# Shaping a minibinder against a DUF4376 protein

The surface this binder covers is mostly helical, with hydrophobic patches set among acidic and polar side chains. It belongs to a DUF4376 domain-containing protein from Rhodobacterales.

Target sequence: MSNIDMSQIITAEDKAAAEQASRKAGLFAERERRLAAGTTFNLSFGPLPMQGRPQDQATITALLQLANMRITAEDTSPLTFRDAVNTIHSLSPTEMIEAATAGMAWVEAVMAASWALVDSGDIPADYTDDAHWPA

The binder has 66 residues and meets this surface with an N-terminal loop and two helices.

Starting binder sequence: SNLLGYGFLSMEFLEELYERTMRALNRRIRRTTDPAEKAQLQDEARRFSAFFQGKIAEKERAEAAS

Computed backbone of the complex, before any changes:
Amino acid sequence: MSNIDMSQIITAEDKAAAEQASRKAGLFAERERRLAAGTTFNLSFGPLPMQGRPQDQATITALLQLANMRITAEDTSPLTFRDAVNTIHSLSPTEMIEAATAGMAWVEAVMAASWALVDSGDIPADYTDDAHWPA
Amino acid sequence: SNLLGYGFLSMEFLEELYERTMRALNRRIRRTTDPAEKAQLQDEARRFSAFFQGKIAEKERAEAAS
Repeated sequence: MSNIDMSQIITAEDKAAAEQASRKAGLFAERERRLAAGTTFNLSFGPLPMQGRPQDQATITALLQLANMRITAEDTSPLTFRDAVNTIHSLSPTEMIEAATAGMAWVEAVMAASWALVDSGDIPADYTDDAHWPA
Repeated sequence: SNLLGYGFLSMEFLEELYERTMRALNRRIRRTTDPAEKAQLQDEARRFSAFFQGKIAEKERAEAAS
């Protein structure tokens, strides 16, 4: 059987690479699912459930900038924020900065967890396990 | 696409944001004469500082580990 033309069959290396590519696609889908689900932050003014979809990331970045402009202008006018369960909050500029910073830090941690798994060179089969991801 | 996955929240950004915010809060506290309002502002500043210093420390550990 040593005379089988190995060029015509899929090698074990080819199958392992295909499995890793499949896990990478699943990993990115899991990352996006976690970002969309969001998490609840225990902030200095109470719990705040927030989502981290791309549009939510854009919103909190814009609100951070607006809050920062109000801080610089010594303007205490509150900003309106709708949380992940559609509760409307009236947040002082400092409260908004706290919330936006917590949300941004969490999104960065979720992204970093996904890249740590990719960069390991061997995405584990249990990449959906909570142990790989920030709370 | 995920905007925040590209290192937007750097250590330097966090430190600058913290210092600018605390400077503004401390100015407002100094200008406030009503004792009840001043105490509320001081409590807000204390809570903000504790939270934000925690985030700076988390970021510092993450950068040291990378």

The binder's loop lies over target Gln57, Met104 and Glu108. Helix 1 runs past target Leu64, Ile71 and Glu74, while helix 2 covers Ser44 and the stretch from Ser92 to Ala102.

Nothing here is measured: all structures and binding effects are computed predictions. Each step mutates the incumbent, the best design so far, and is compared with it.

## The two helices

Step 1. What do R31K in helix 1 and S49D in helix 2 do?

Result: Computed binding goes up, and both mutations are kept. Binder Lys31 preserves the arginine's salt bridge to target Glu74, while position 49 makes no lasting contact as serine or aspartate. Elsewhere, binder Phe52 gains packing against target Ile97. That may help, but neither mutation's own contacts explain the gain.

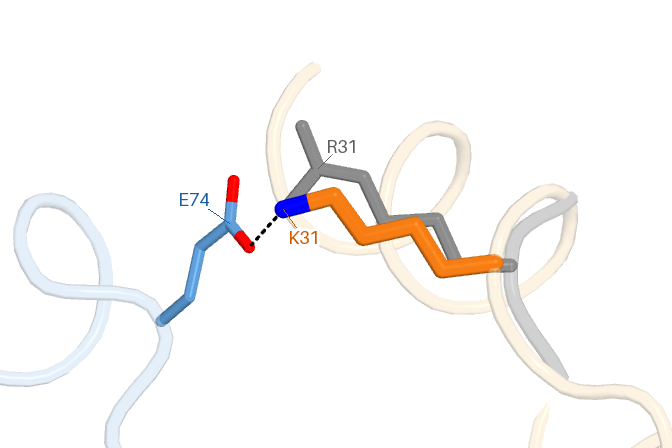
R31K beside target Glu74, with the old side chain gray, the new one orange and the target residue blue. Only one of the repeated predictions is pictured each time, with dashes for its possible hydrogen bonds; only those that persist from model to model count as bonds in the text.

Step 2. How does helix 1 respond to L14Y and R20H?

Result: The modelled interaction gets stronger, making this the incumbent. Binder Tyr14 rests against target Thr101, which leucine only grazes. Binder His20 packs against target Ile71 and Thr72 and hydrogen-bonds to Thr72, replacing arginine's marginal contacts. Both rings seem to fit more closely, though their contributions cannot be separated. The gain comes despite the binder's loop losing hydrogen bonds to target Glu32 and Gln57.

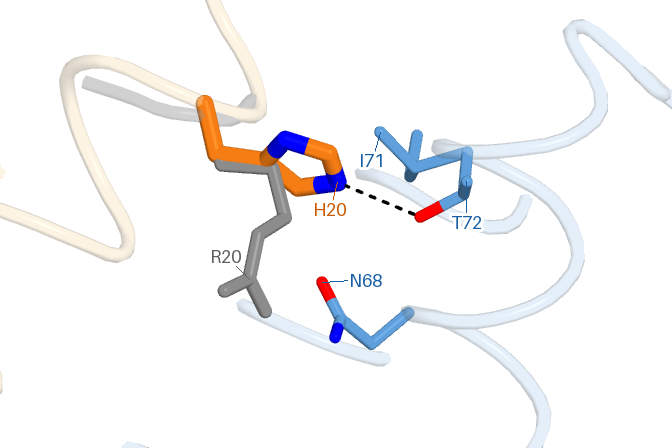
R20H with target Asn68, Ile71 and Thr72.

Step 3. What follows from combining Y6M, L17F, H20F and R47K?

Result: Computed binding drops sharply, and the incumbent stays. The variant cannot be placed reliably, so only the old contacts offer clues. Phenylalanine cannot supply binder His20's hydrogen bond to target Thr72, and it may crowd the spot where binder Leu17 meets target Ile97. Binder Arg47's bonds to target Ser44 and Glu95 are also at stake, whereas Tyr6 has little contact to lose.

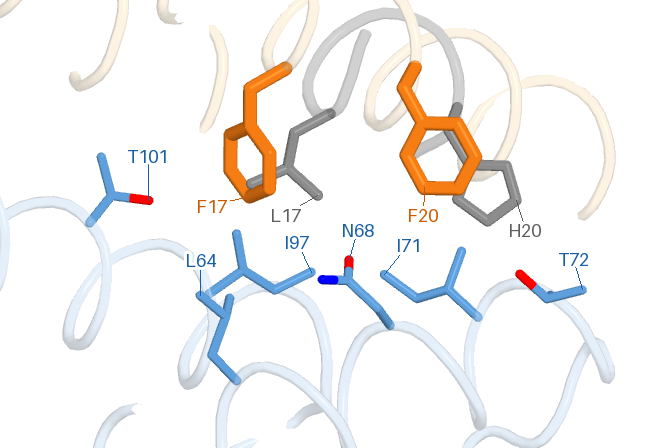
H20F and L17F among target Leu64, Asn68, Ile71, Thr72, Ile97 and Thr101.

## The N-terminal loop and accompanying helix sites

Step 4. Does N2H, near the start of the loop, make a difference?

Result: Predicted binding is about the same, so the mutation is not adopted. Binder Asn2 only brushes target Met111, whereas His2 hydrogen-bonds to Glu32 and Gln57 and lies against Glu32, Pro54 and Met111. The cost of stripping water from these polar groups may offset the added contacts.

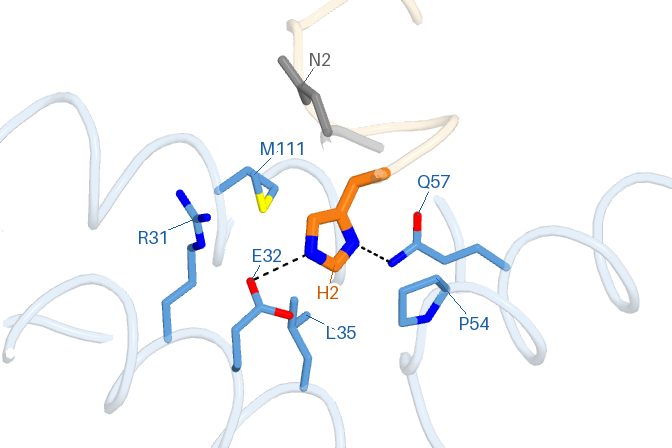
N2H near target Glu32, Pro54, Gln57 and Met111, with the old binder laid onto the new pose.

Step 5. What about larger side chains in the loop and helix 1, with L9Y and A24L?

Result: The pair is predicted to weaken binding greatly and is discarded. No dependable bound arrangement emerges. In the incumbent, binder Leu9 sits against target Met104, Ala105 and Glu108, and binder Ala24 against Ile71. Either site may lack room for the extra bulk.

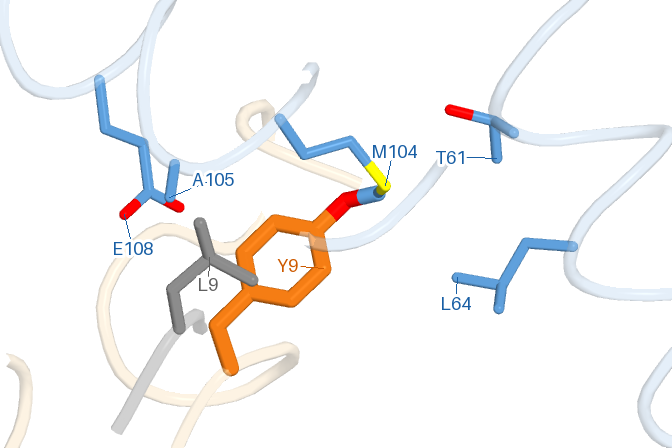
L9Y with target Thr61, Leu64, Met104, Ala105 and Glu108.

Step 6. How do N2H, L4F and G5K fare together with F52M in helix 2?

Result: They are predicted to strengthen binding, and all four carry forward. Unlike the leucine it replaces, binder Phe4 settles against target Gln57, Met104 and Val107. Binder His2 hydrogen-bonds to target Glu32 and contacts Met111. Position 5 stays unengaged, and Met52 gives up most of phenylalanine's packing against target Ile97 and Thr101. Since N2H alone changes little, covering hydrophobic surface with Phe4 is a plausible cause, though it is not tested separately.

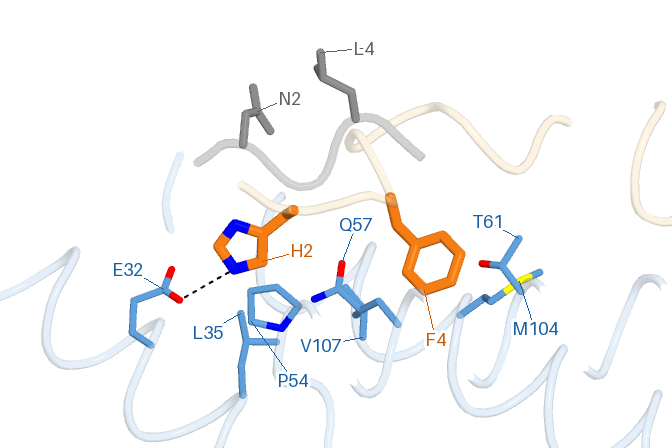
N2H and L4F near target Glu32, Gln57, Met104 and Val107, with the old binder laid onto the new pose.

## Helix 2 and the surrounding surface

Step 7. What does reversing a charge with E37R do?

Result: The modelled interaction is essentially unchanged, and the incumbent remains. Binder Glu37 has no lasting partner, and arginine only skims target Thr76, suggesting a peripheral position. A new salt bridge from binder Arg28 to target Glu74 and packing of binder Glu44 against Thr94 bring no clear benefit.

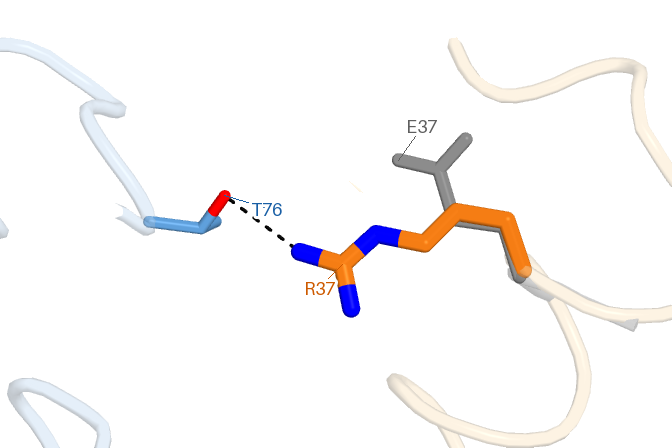
E37R beside target Thr76.

Step 8. What happens when Y6W enlarges a loop residue and F51V shrinks one in helix 2?

Result: The modelled interaction gets much weaker, and neither mutation is kept. Binder Phe51 spans target Glu98, Thr101 and Ala102, but valine reaches only Glu98. Binder Trp6 gains contact with target Glu108 and Met111, yet binder Phe8 and Leu9 lose their backbone hydrogen bonds to Glu108. Both the missing ring and the disturbed loop could contribute.

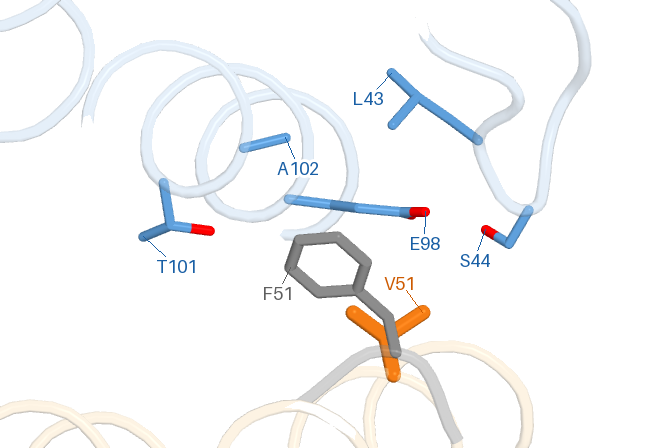
F51V with target Leu43, Ser44, Glu98, Thr101 and Ala102.

Step 9. How do S1K and E44N affect the complex?

Result: Computed binding goes down, so the pair is dropped. Binder Glu44 hydrogen-bonds to target Ser92 and Thr94. The shorter, neutral asparagine instead bonds to the Thr94 backbone and leans on Glu98, with the binder in a different pose. Position 1 merely trades a faint contact with target Pro54 for one with Trp115, making E44N the likelier cause.

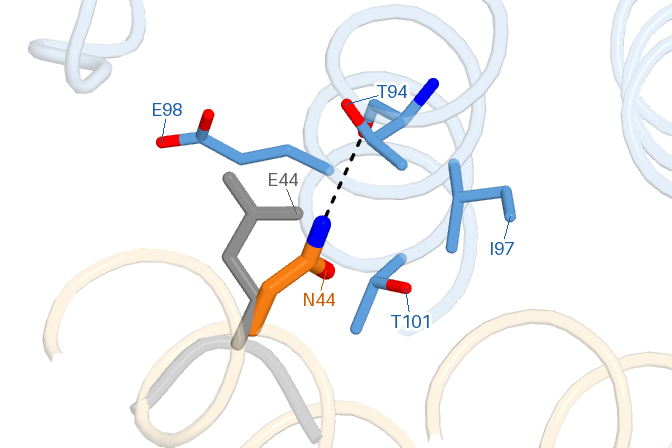
E44N near target Thr94, Ile97, Glu98 and Thr101, with the old binder laid onto the new pose.

Step 10. What does R47K do on its own?

Result: It is predicted to weaken binding severely, and arginine stays. Binder Lys47 still touches target Ser44 but loses both the hydrogen bond to it and the salt bridge to Glu95. Positive charge alone appears insufficient: arginine's longer reach and branched end can serve both partners at once. This mutation could also account for much of the loss in step 3.

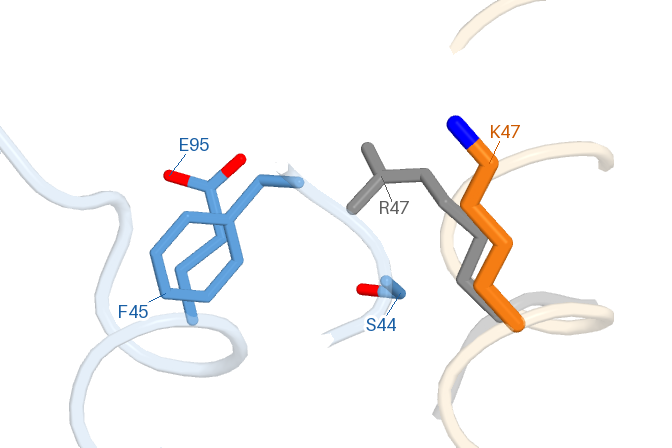
R47K with target Ser44, Phe45 and Glu95.

Step 11. What comes of pairing A24L with F51K?

Result: Computed binding falls steeply, leaving the incumbent in place. The model finds no trustworthy pose. Lysine puts a flexible, charged chain where binder Phe51 offers a flat face to the target helix, and leucine at binder position 24 may crowd target Ile71. A24L also features in step 5, but neither step isolates it.

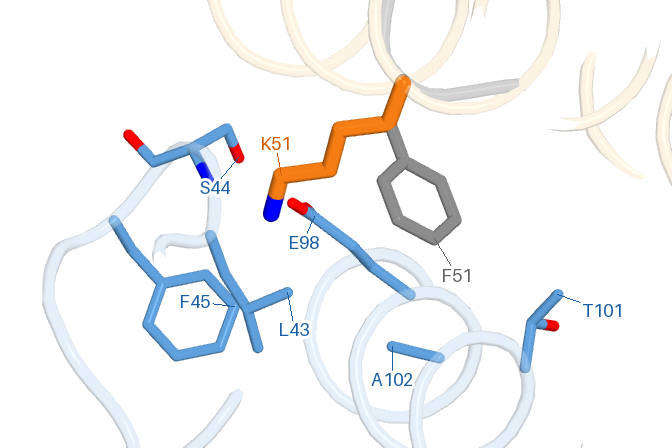
F51K laid onto the earlier design's pose, near target Leu43, Glu98, Thr101 and Ala102.

Step 12. How do R27Y, R28S, R47M and F51L act together?

Result: The modelled interaction becomes far weaker, and all four are rejected. The binder's placement is again uncertain. Its Arg27 and Arg47 form salt bridges to target Glu74 and Glu95, respectively, which neutral replacements cannot make. Binder Arg28 has little contact to lose, while leucine offers less surface than Phe51. Several losses may be adding up.

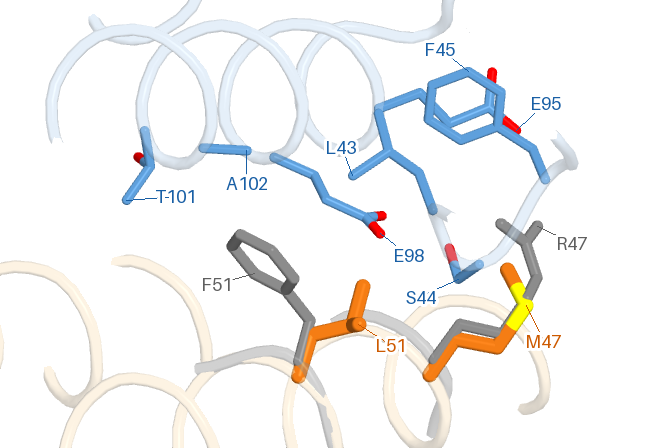
F51L and R47M laid onto the earlier design's pose, near target Ser44, Glu95, Glu98, Thr101 and Ala102.

Step 13. And if F51L comes with G7K instead?

Result: Predicted binding is much weaker, so the incumbent holds. Like valine, binder Leu51 retains target Glu98 but loses Thr101 and Ala102, suggesting that hydrophobicity cannot substitute for the ring's shape. Binder Lys7 makes fuller contact with target Glu108 than glycine does, but binder His2 slips off Met111 and Phe4 off Val107. The loop mutation may therefore share the blame.

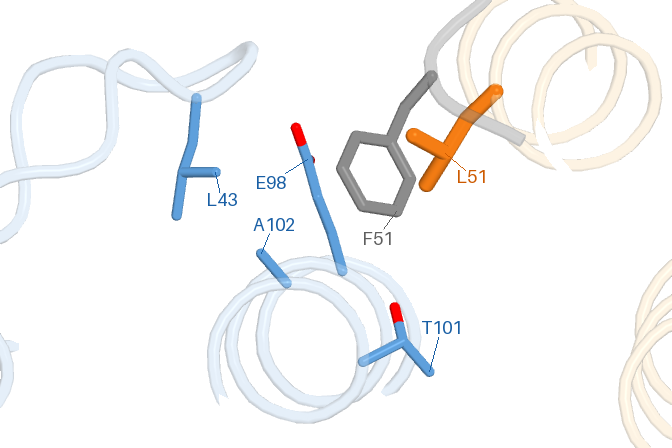
F51L with target Leu43, Glu98, Thr101 and Ala102.

## Around target Glu74, Glu108 and Thr94

Step 14. What is the effect of R28M in helix 1?

Result: Computed binding rises, and Met28 joins the incumbent. Binder Arg28 hardly reaches target Glu74, whereas methionine packs against it. Binder Tyr6 also gains contact with target Ala112. With binder Arg27 and Lys31 already pairing with Glu74, a nonpolar chain along the glutamate's carbons may be more useful than another positive charge.

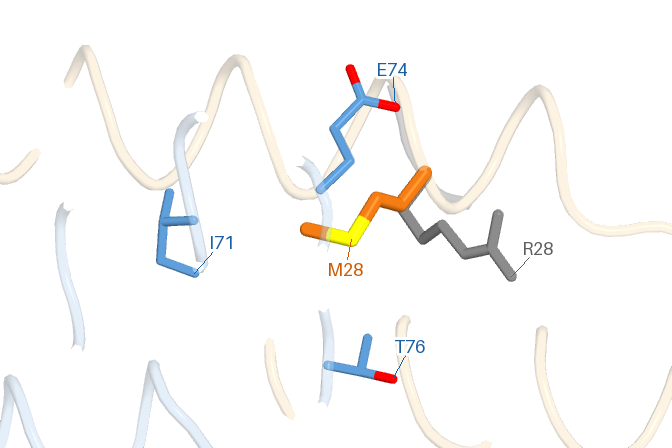
R28M with target Ile71, Glu74 and Thr76.

Step 15. Do Y6D and E37R shift the balance?

Result: Computed binding stays about level, and neither mutation is adopted. Binder Asp6 touches target Ala112 as tyrosine does, and position 37 has no persistent contact before or after. The aromatic ring at position 6 seems dispensable in this setting.

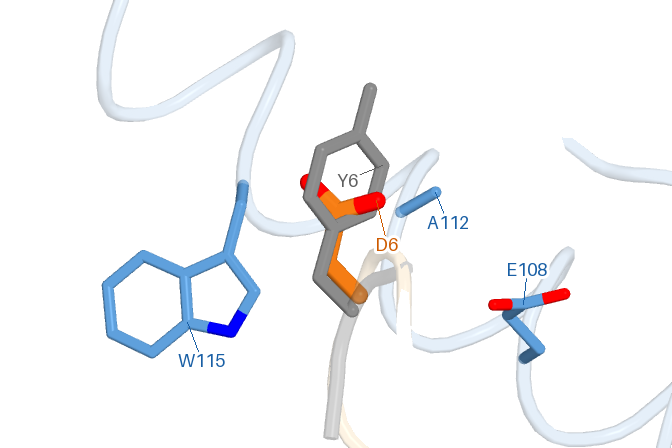
Y6D with target Glu108, Ala112 and Trp115.

Step 16. What if Y6D is combined with Y14L?

Result: The modelled interaction weakens greatly, and the pair is set aside. The binder adopts another pose, in which Asp6 loses target Ala112 and Leu14 loses target Thr101. Because Y6D is tolerated in step 15, removing Tyr14 is the likelier cause, perhaps because leucine is too short to rest on Thr101. A joint effect remains possible.

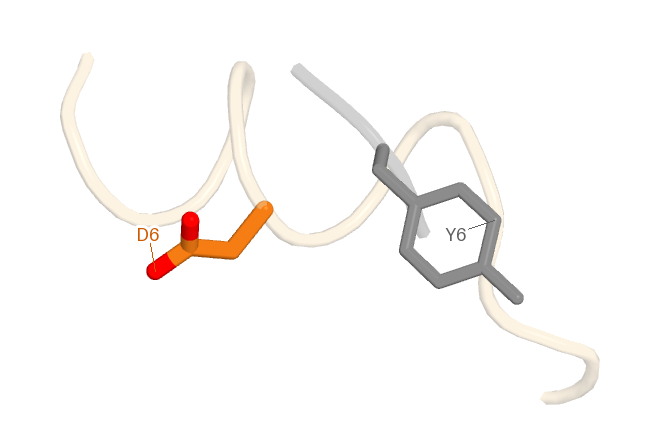
Y6D with the old binder laid onto the new pose and no target residue close enough to draw.

Step 17. How does the binder respond to G7T and E44D?

Result: These mutations are predicted to weaken binding substantially, and neither is kept. Binder Thr7 loses glycine's backbone hydrogen bond to target Glu108. Binder Asp44 leaves target Ser92 and Thr94 for contact with Leu66 and a salt bridge to Arg70. The pose shifts, and binder His2 parts from target Glu32 and Pro54. Threonine may restrict the loop's shape, and aspartate may be too short for glutamate's hydrogen bonds.

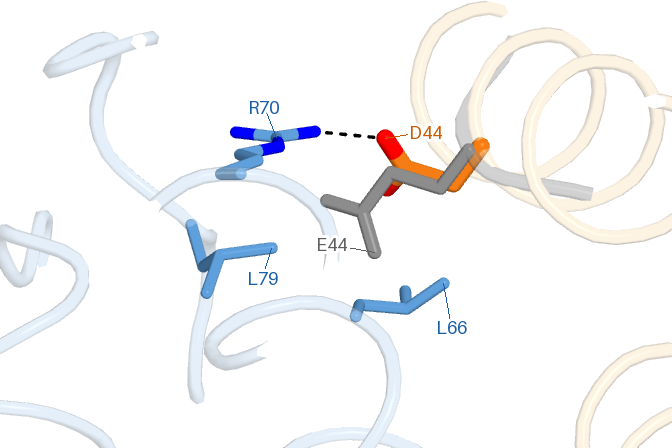
E44D near target Leu66, Arg70 and Leu79, with the old binder laid onto the new pose.

## The whole interface

The best design is the incumbent from step 14, carrying N2H, L4F, G5K, L14Y, R20H, R28M, R31K, S49D and F52M. Its predicted binding is far stronger than that of the starting design, and its interface is modelled with confidence.

Final binder sequence: SHLFKYGFLSMEFYEELYEHTMRALNRMIRKTTDPAEKAQLQDEARRFDAFMQGKIAEKERAEAAS

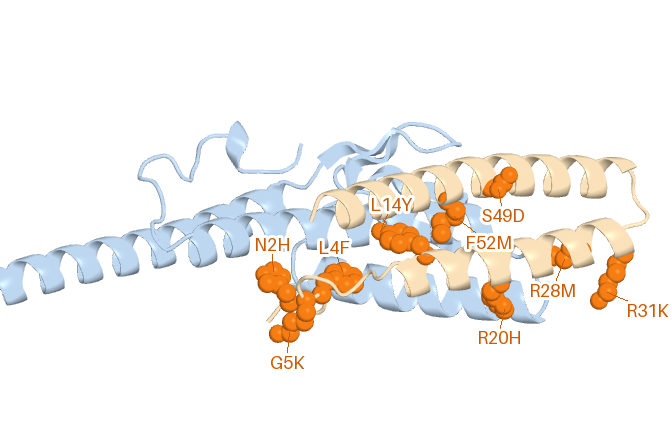
The final complex, with the target pale blue, the binder pale orange and side chains that differ from the start as orange spheres.

In the binder's loop, the predictions favor hydrophobic Phe4, Phe8 and Leu9 around target Met104, with the backbone of residues 7 to 9 free to hydrogen-bond to Glu108. Along helix 1, they favor an aromatic Tyr14 against target Thr101, a hydrogen-bonding His20 at Thr72, and a nonpolar Met28 alongside positive Arg27 and Lys31 at Glu74.

On helix 2, the clearest preference is for arginine at position 47, bridging target Ser44 and Glu95. Combined mutations also point to glutamate at 44 for target Ser92 and Thr94, and phenylalanine at 51 across Glu98, Thr101 and Ala102.

The predictions argue against lysine at binder position 47 and, less directly, against shorter side chains at 14 and 44, nonaromatic ones at 51, and extra bulk at 7, 9 or 24. At these sites, reach and shape appear to matter as much as charge or hydrophobicity.